The surface this nanobody covers on sirohydrochlorin cobaltochelatase, from the Terrabacteria group, is a patch of beta strands bordered by helices and loops. It displays aromatic rings and aliphatic side chains, interspersed with charged groups.

Target sequence: MTKMVYSPRFARELSRVASARVDQKIYDTLDIIEAVPSIGSRNIPRMIQVEFGEGVLKMVVDPFDIFYEYFDALDTVYVYTLVFQRQAR

Starting nanobody: EVQLVESGGRLVRTGGSLRLSCAASGFISSISLMGWFRQAPGKEREVVAAIITVSDFTWHADFVKGRFTISRDNAKNTVYLQMNSLKPEDTAVYYCAAEALSPGGGGGDKYLYWGQGTQVTVSS

Folding the sequences together gives this model.
Amino acid sequence: MTKMVYSPRFARELSRVASARVDQKIYDTLDIIEAVPSIGSRNIPRMIQVEFGEGVLKMVVDPFDIFYEYFDALDTVYVYTLVFQRQAR
Amino acid sequence: EVQLVESGGRLVRTGGSLRLSCAASGFISSISLMGWFRQAPGKEREVVAAIITVSDFTWHADFVKGRFTISRDNAKNTVYLQMNSLKPEDTAVYYCAAEALSPGGGGGDKYLYWGQGTQVTVSS
């Protein structure tokens, strides 16, 4: 069973989500990632790729992006951060 | 494209300590995870500990928790395995491994690179 690990940064950003509807969509998306870790997009903003490397994946949950990576050696998803999309436009 | 060189394996007594080192070179910018595996004769290779290189998140197998600690040098692509309270059951060839994107693809596939291994022998 794939393990989900959440960075302290992700946990802090998640705690700041005010909308219950968006909060639930984030949790639903994390369940999808757990089931199919490869599902995320490799279309990563350059700043994010510089910070987290070439293996990072993205899932969109408007108005946020979830950035994570899957490590085959451990069968583990590490969730790096939750980022508000305002600057991506 | 990634080269891994282990060192530090030797004979030690039960209860002793040992530090293994692994230096990565070559196409190291694509390395996202480094870790240690071990294989005793007649047994399957098993993961011992790992570290995510961008976040310093560490993982240890249950059979070594409290005894072994993985760490990384901030300035280098070198990882260490500090092995304390060694037992005869820890006798194995210890392999450094790195998980990285395939250098030739531009695809999405990850590849696990291996060092040649270093022998750890724990005597009674």

Residues are numbered sequentially along each chain, without an antibody numbering scheme. All structures and binding changes here come from computational assessment of predicted interfaces, and none is measured.

The target's strands contribute Val5, Glu69, Tyr70, Phe71, Tyr78 and Tyr80, its helices Phe52, Asp72, Ala73 and Leu74, and its loops Arg42 and Glu54. All three binding loops of the nanobody, CDR1, CDR2 and CDR3, reach this patch. Each candidate is made from, and compared with, the parent sequence, meaning the best design so far.

We begin with leucine 101 to asparagine in CDR3, where the leucine rests against the target's Glu54. The predicted interaction between the target and this variant is essentially unaffected. Asparagine lies against Glu54 too, suggesting that this contact does not need a hydrophobic side chain. The parent sequence stays as it is.

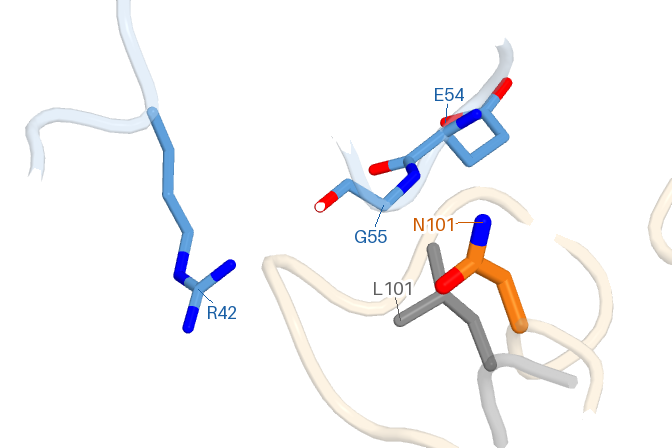
Leucine 101 to asparagine beside the target's Arg42, Glu54 and Gly55, with the old side chain gray, the new one orange and target residues blue. Throughout, dashed lines are the polar contacts of just the one model drawn; the discussion ignores those that don't recur across predictions.

In CDR2, serine 55 to phenylalanine replaces a small residue that touches the target's Tyr78. With this mutation, the target is expected to find the nanobody a looser partner. No reliable bound arrangement emerges, so the new contacts are unknown, but the ring may be too bulky for the space. Serine stays.

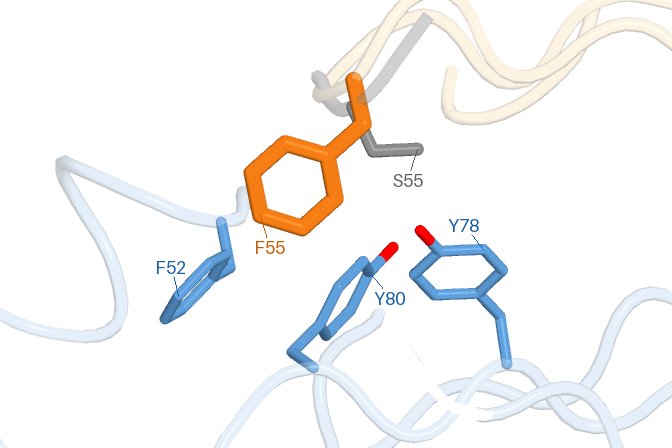
Serine 55 to phenylalanine, with the target's Phe52, Tyr78 and Tyr80.

The next candidate changes glutamate 99 to leucine in CDR3. The glutamate lies against the target's Phe71, Asp72 and Ala73 and hydrogen bonds to the backbone of the latter two, although it shares Asp72's negative charge. The change is predicted to hurt binding severely and is dropped. The complex cannot be modelled with confidence. Leucine's side chain cannot hydrogen bond, which probably costs more than relieving the charge repulsion gains.

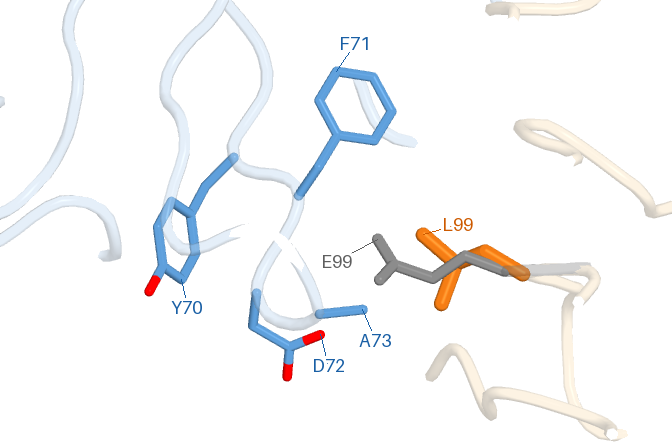
Glutamate 99 to leucine, with the target's Tyr70, Phe71, Asp72 and Ala73.

Leucine 33 to aspartate alters a CDR1 residue that nestles against the target's Phe71 and Leu74. When it is introduced into the parent sequence, computed binding declines sharply, and leucine is retained. The variant's placement is uncertain, but a likely cause is the expense of stripping water from a carboxylate to set it against two nonpolar side chains.

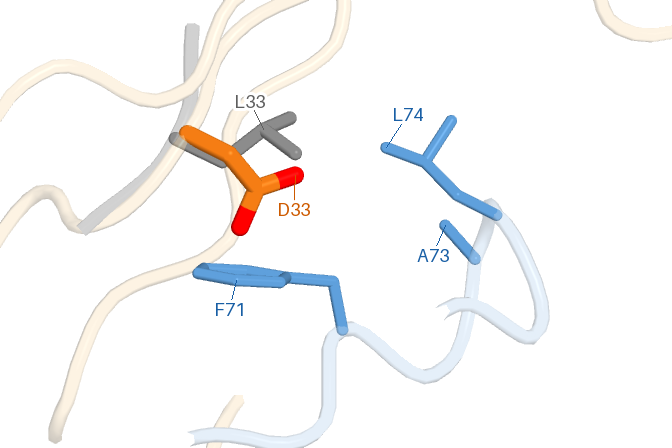
Leucine 33 to aspartate, with the target's Phe71, Ala73 and Leu74.

Tryptophan 59 to glutamine changes another nanobody residue in contact with the target's Leu74. The modelled interaction suffers greatly, and the mutation is discarded. There is no dependable structure to inspect, though a smaller, polar glutamine presumably cannot cover the leucine as the broad indole ring does.

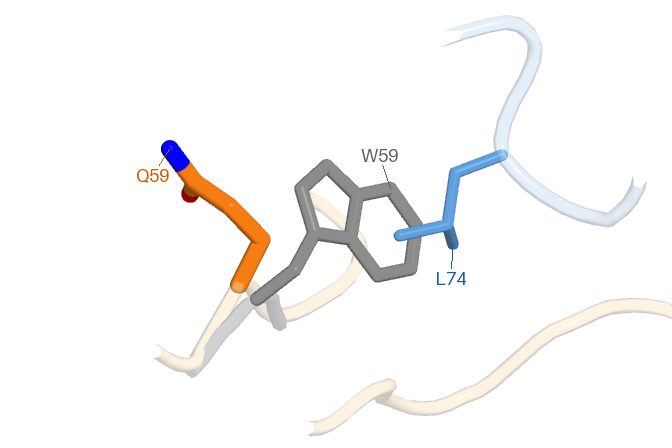
Tryptophan 59 to glutamine near the target's Leu74, with the variant laid onto the parent's pose.

One candidate combines valine 54 to isoleucine with serine 55 to tryptophan. In CDR2, the valine meets the target's Phe52 and Tyr80, and the serine meets Tyr78. The target is predicted to find this a far looser partner, so neither mutation is kept. No trustworthy arrangement is obtained. Crowding by tryptophan would agree with the phenylalanine result at 55, but the isoleucine's share cannot be separated out.

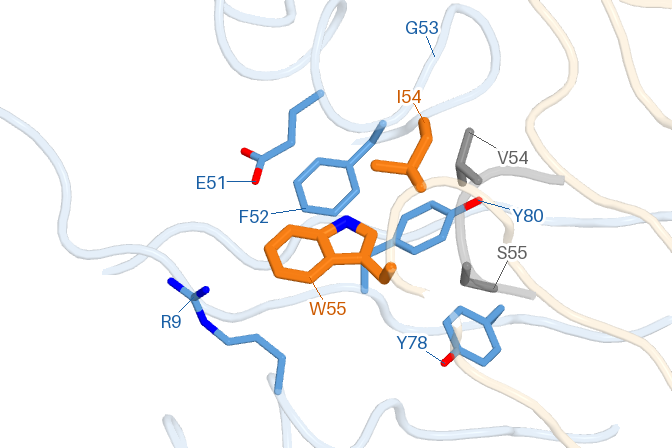
Valine 54 to isoleucine and serine 55 to tryptophan, with target residues including Phe52, Tyr78 and Tyr80.

Glutamate 99 to asparagine returns to the CDR3 residue that bonds to the backbone of the target's Asp72 and Ala73. This change greatly hurts predicted binding and is set aside. The binding geometry is unresolved. Polarity alone appears insufficient here, perhaps because asparagine, one carbon shorter and with a different pattern of donors and acceptors, cannot reproduce glutamate's bonds.

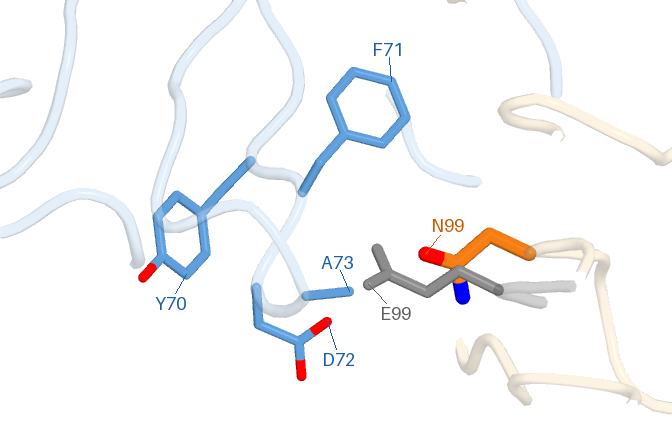
Glutamate 99 to asparagine, with the target's Tyr70 through Ala73.

Now alanine 50 to tryptophan is paired with glutamate 99 to leucine. The CDR2 alanine touches the target's Leu74, while the glutamate engages Phe71 through Ala73. When both enter the parent sequence, modelled binding declines steeply, and neither is carried forward. The nanobody cannot be placed reliably. Since leucine at 99 is already very damaging alone, we learn little about tryptophan at 50.

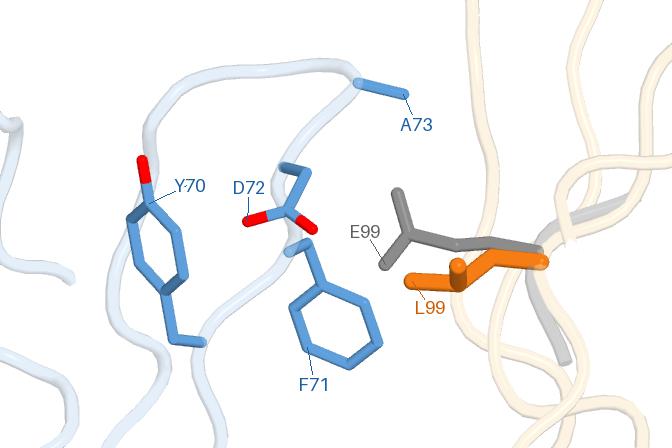
Glutamate 99 to leucine near the target's Tyr70 through Ala73, with the variant laid onto the parent's pose.

Serine 55 to valine revisits the CDR2 contact with the target's Tyr78. The predicted interaction benefits, and this candidate becomes the parent sequence. Valine keeps Tyr78 and also reaches the target's Phe52 and Tyr80, while the nanobody's framework residue Phe37 gains a contact with the target's Ala73. A compact, branched hydrophobic group seems to fill a space among three rings that serine underfills and phenylalanine overfills.

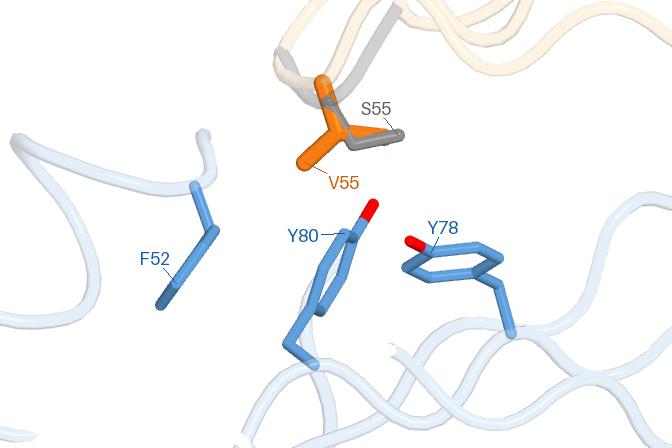
Serine 55 to valine, with the target's Phe52, Tyr78 and Tyr80.

Glutamate 99 to tyrosine puts an aromatic ring where the CDR3 glutamate meets the target's Phe71, Asp72 and Ala73. The target is expected to find this candidate a looser partner, so glutamate remains. Tyrosine touches Phe71 and hydrogen bonds to Asp72, but the two backbone bonds are gone. The nanobody's Ser32 also loses its bond to the target's Glu69, and Phe37 its contact with Ala73. As with leucine and asparagine, failure to reproduce the backbone bonds is a plausible cause.

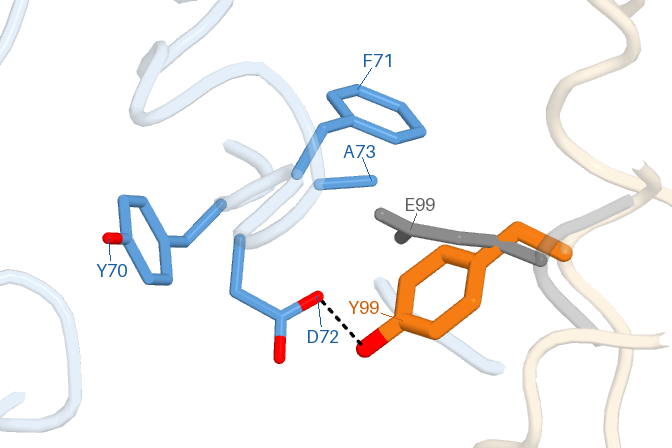
Glutamate 99 to tyrosine, with the target's Tyr70 through Ala73.

Valine 54 to methionine lengthens the CDR2 side chain lying against the target's Phe52 and Tyr80. The change is roughly neutral for computed binding and is not adopted. Methionine keeps Phe52 but gives up Tyr80, suggesting some latitude in the shape of the hydrophobic group here.

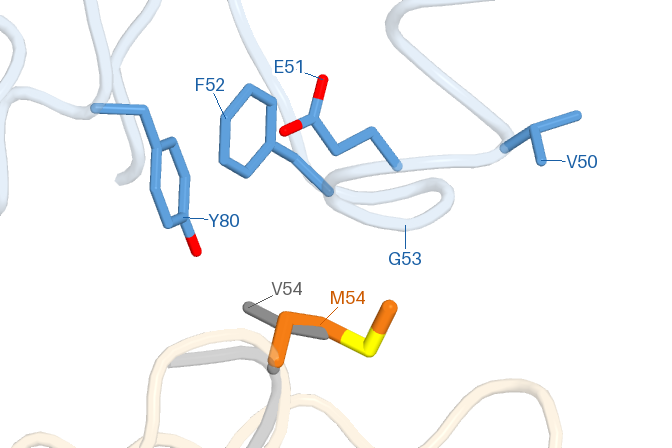
Valine 54 to methionine, with target residues including Glu51, Phe52 and Tyr80.

The next candidate carries phenylalanine 57 to lysine in CDR2 and glycine 107 to leucine in CDR3. The phenylalanine contacts the target's Val5 and Tyr78, whereas the glycine only grazes Arg42. With both introduced, predicted binding declines, and the parent sequence stands. Lysine retains Tyr78 but loses Val5, leucine settles against Arg42, and the nanobody's Val55 parts from the target's Phe52. Reduced hydrophobic contact in CDR2 may be responsible, although this pair cannot assign the loss to either mutation.

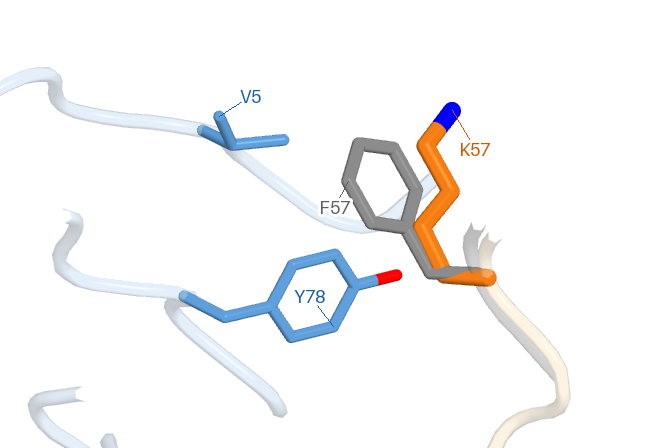
Phenylalanine 57 to lysine, with the target's Val5 and Tyr78.

Tyrosine 111 to glutamate changes a CDR3 residue with no persistent target contact. The modelled interaction is about the same, and tyrosine stays. Glutamate finds no steady partner either, which probably explains why so different a side chain matters so little.

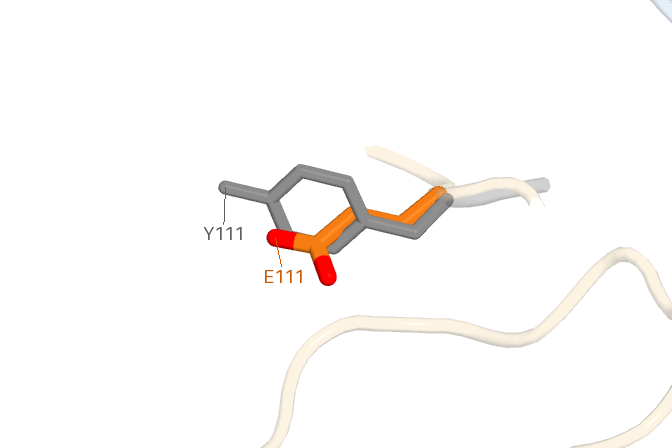
Tyrosine 111 to glutamate, with no target residue near enough to be drawn.

In CDR1, serine 32 to lysine replaces a residue that hydrogen bonds to the target's Glu69. The target is predicted to find this nanobody a tighter partner, and the mutation joins Val55 in the parent sequence. Lysine forms a salt bridge with Glu69 and hydrogen bonds to the backbone of the target's Phe52 and Glu54. Its reach and positive charge likely let it engage all three, outweighing the packing lost between the nanobody's Glu99 and the target's Ala73.

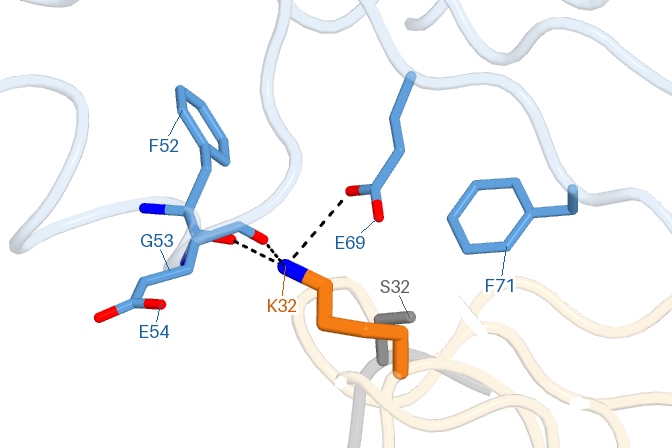
Serine 32 to lysine, with target residues including Phe52, Glu54 and Glu69.

Threonine 53 to leucine in CDR2 comes together with leucine 112 to isoleucine in CDR3. The threonine has no lasting target contact, and the original leucine just brushes the target's Ala73. The double change helps predicted binding, and both mutations enter the parent sequence. Leu53 still lacks a steady contact, while Ile112 fits against the target's Asp72 and Ala73. That closer fit is a possible explanation, but neither mutation is tested alone, and an indirect effect of Leu53 on its loop remains possible.

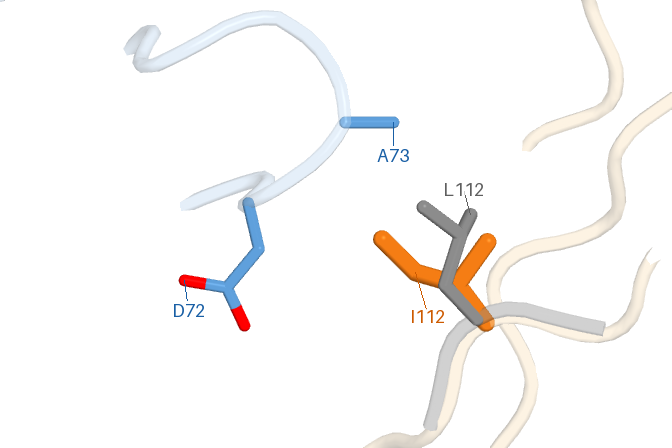
Leucine 112 to isoleucine, with the target's Asp72 and Ala73.

Phenylalanine 57 to tyrosine adds a hydroxyl to the CDR2 ring that spans the target's Val5 and Tyr78. When it is introduced, computed binding holds about steady, and the parent sequence is unchanged. Tyrosine preserves both contacts, so the ring appears to do the work.

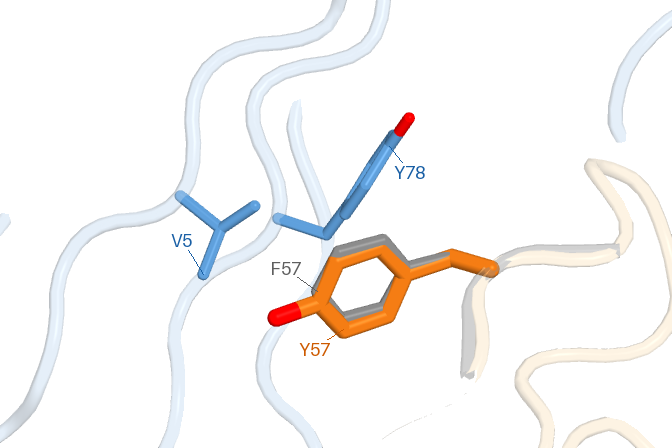
Phenylalanine 57 to tyrosine, with the target's Val5 and Tyr78.

Phenylalanine 57 to valine exchanges that same ring, against the target's Val5 and Tyr78, for a short branched group. The predicted interaction suffers, and phenylalanine is kept. Valine touches Tyr78 but no longer reaches Val5. Together with the tyrosine and lysine candidates, this suggests that the position needs the breadth of a ring to cover both partners.

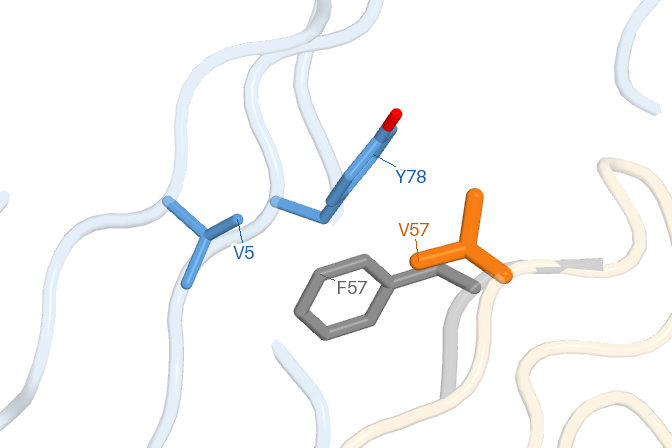
Phenylalanine 57 to valine, with the target's Val5 and Tyr78.

The best design in the series carries serine 32 to lysine, threonine 53 to leucine, serine 55 to valine and leucine 112 to isoleucine. It ranks far above the start in predicted binding, and its interface is modelled with confidence.

Final nanobody: EVQLVESGGRLVRTGGSLRLSCAASGFISSIKLMGWFRQAPGKEREVVAAIILVVDFTWHADFVKGRFTISRDNAKNTVYLQMNSLKPEDTAVYYCAAEALSPGGGGGDKYIYWGQGTQVTVSS

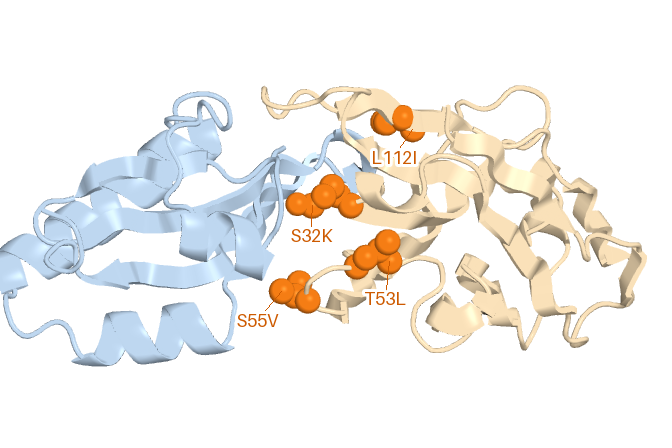
The whole final complex, with the target pale blue, the nanobody pale orange and the side chains that differ from the start as orange spheres.

Against this target, the predictions favor a fitted hydrophobic core. The nanobody's Leu33, Ala50 and Trp59 gather around the target's Leu74, and its Ile52 bridges the target's Phe71 and Tyr78. Nearby, position 55 does best with a compact hydrophobic residue among the target's Phe52, Tyr78 and Tyr80. Position 54 accepts valine or methionine, and 57 prefers an aromatic ring that covers the target's Val5 and Tyr78.

Around that core, they favor polar side chains with the reach to meet specific partners. Glutamate at 99 bonds to the backbone of the target's Asp72 and Ala73 and outperforms every replacement tried, despite the neighboring negative charge. Lysine at 32 pairs with the target's Glu69, as does the nanobody's Lys110, which is never varied. Leu53 and Ile112 are supported only as a pair, while positions 101 and 111 each tolerate the one substitution tried.

The changes to avoid, on these predictions, are a negative charge at 33, a smaller polar residue in place of Trp59, a bulky ring at 55, loss of the ring at 57, and any exchange at 99 that sacrifices its hydrogen bonds to the target's backbone.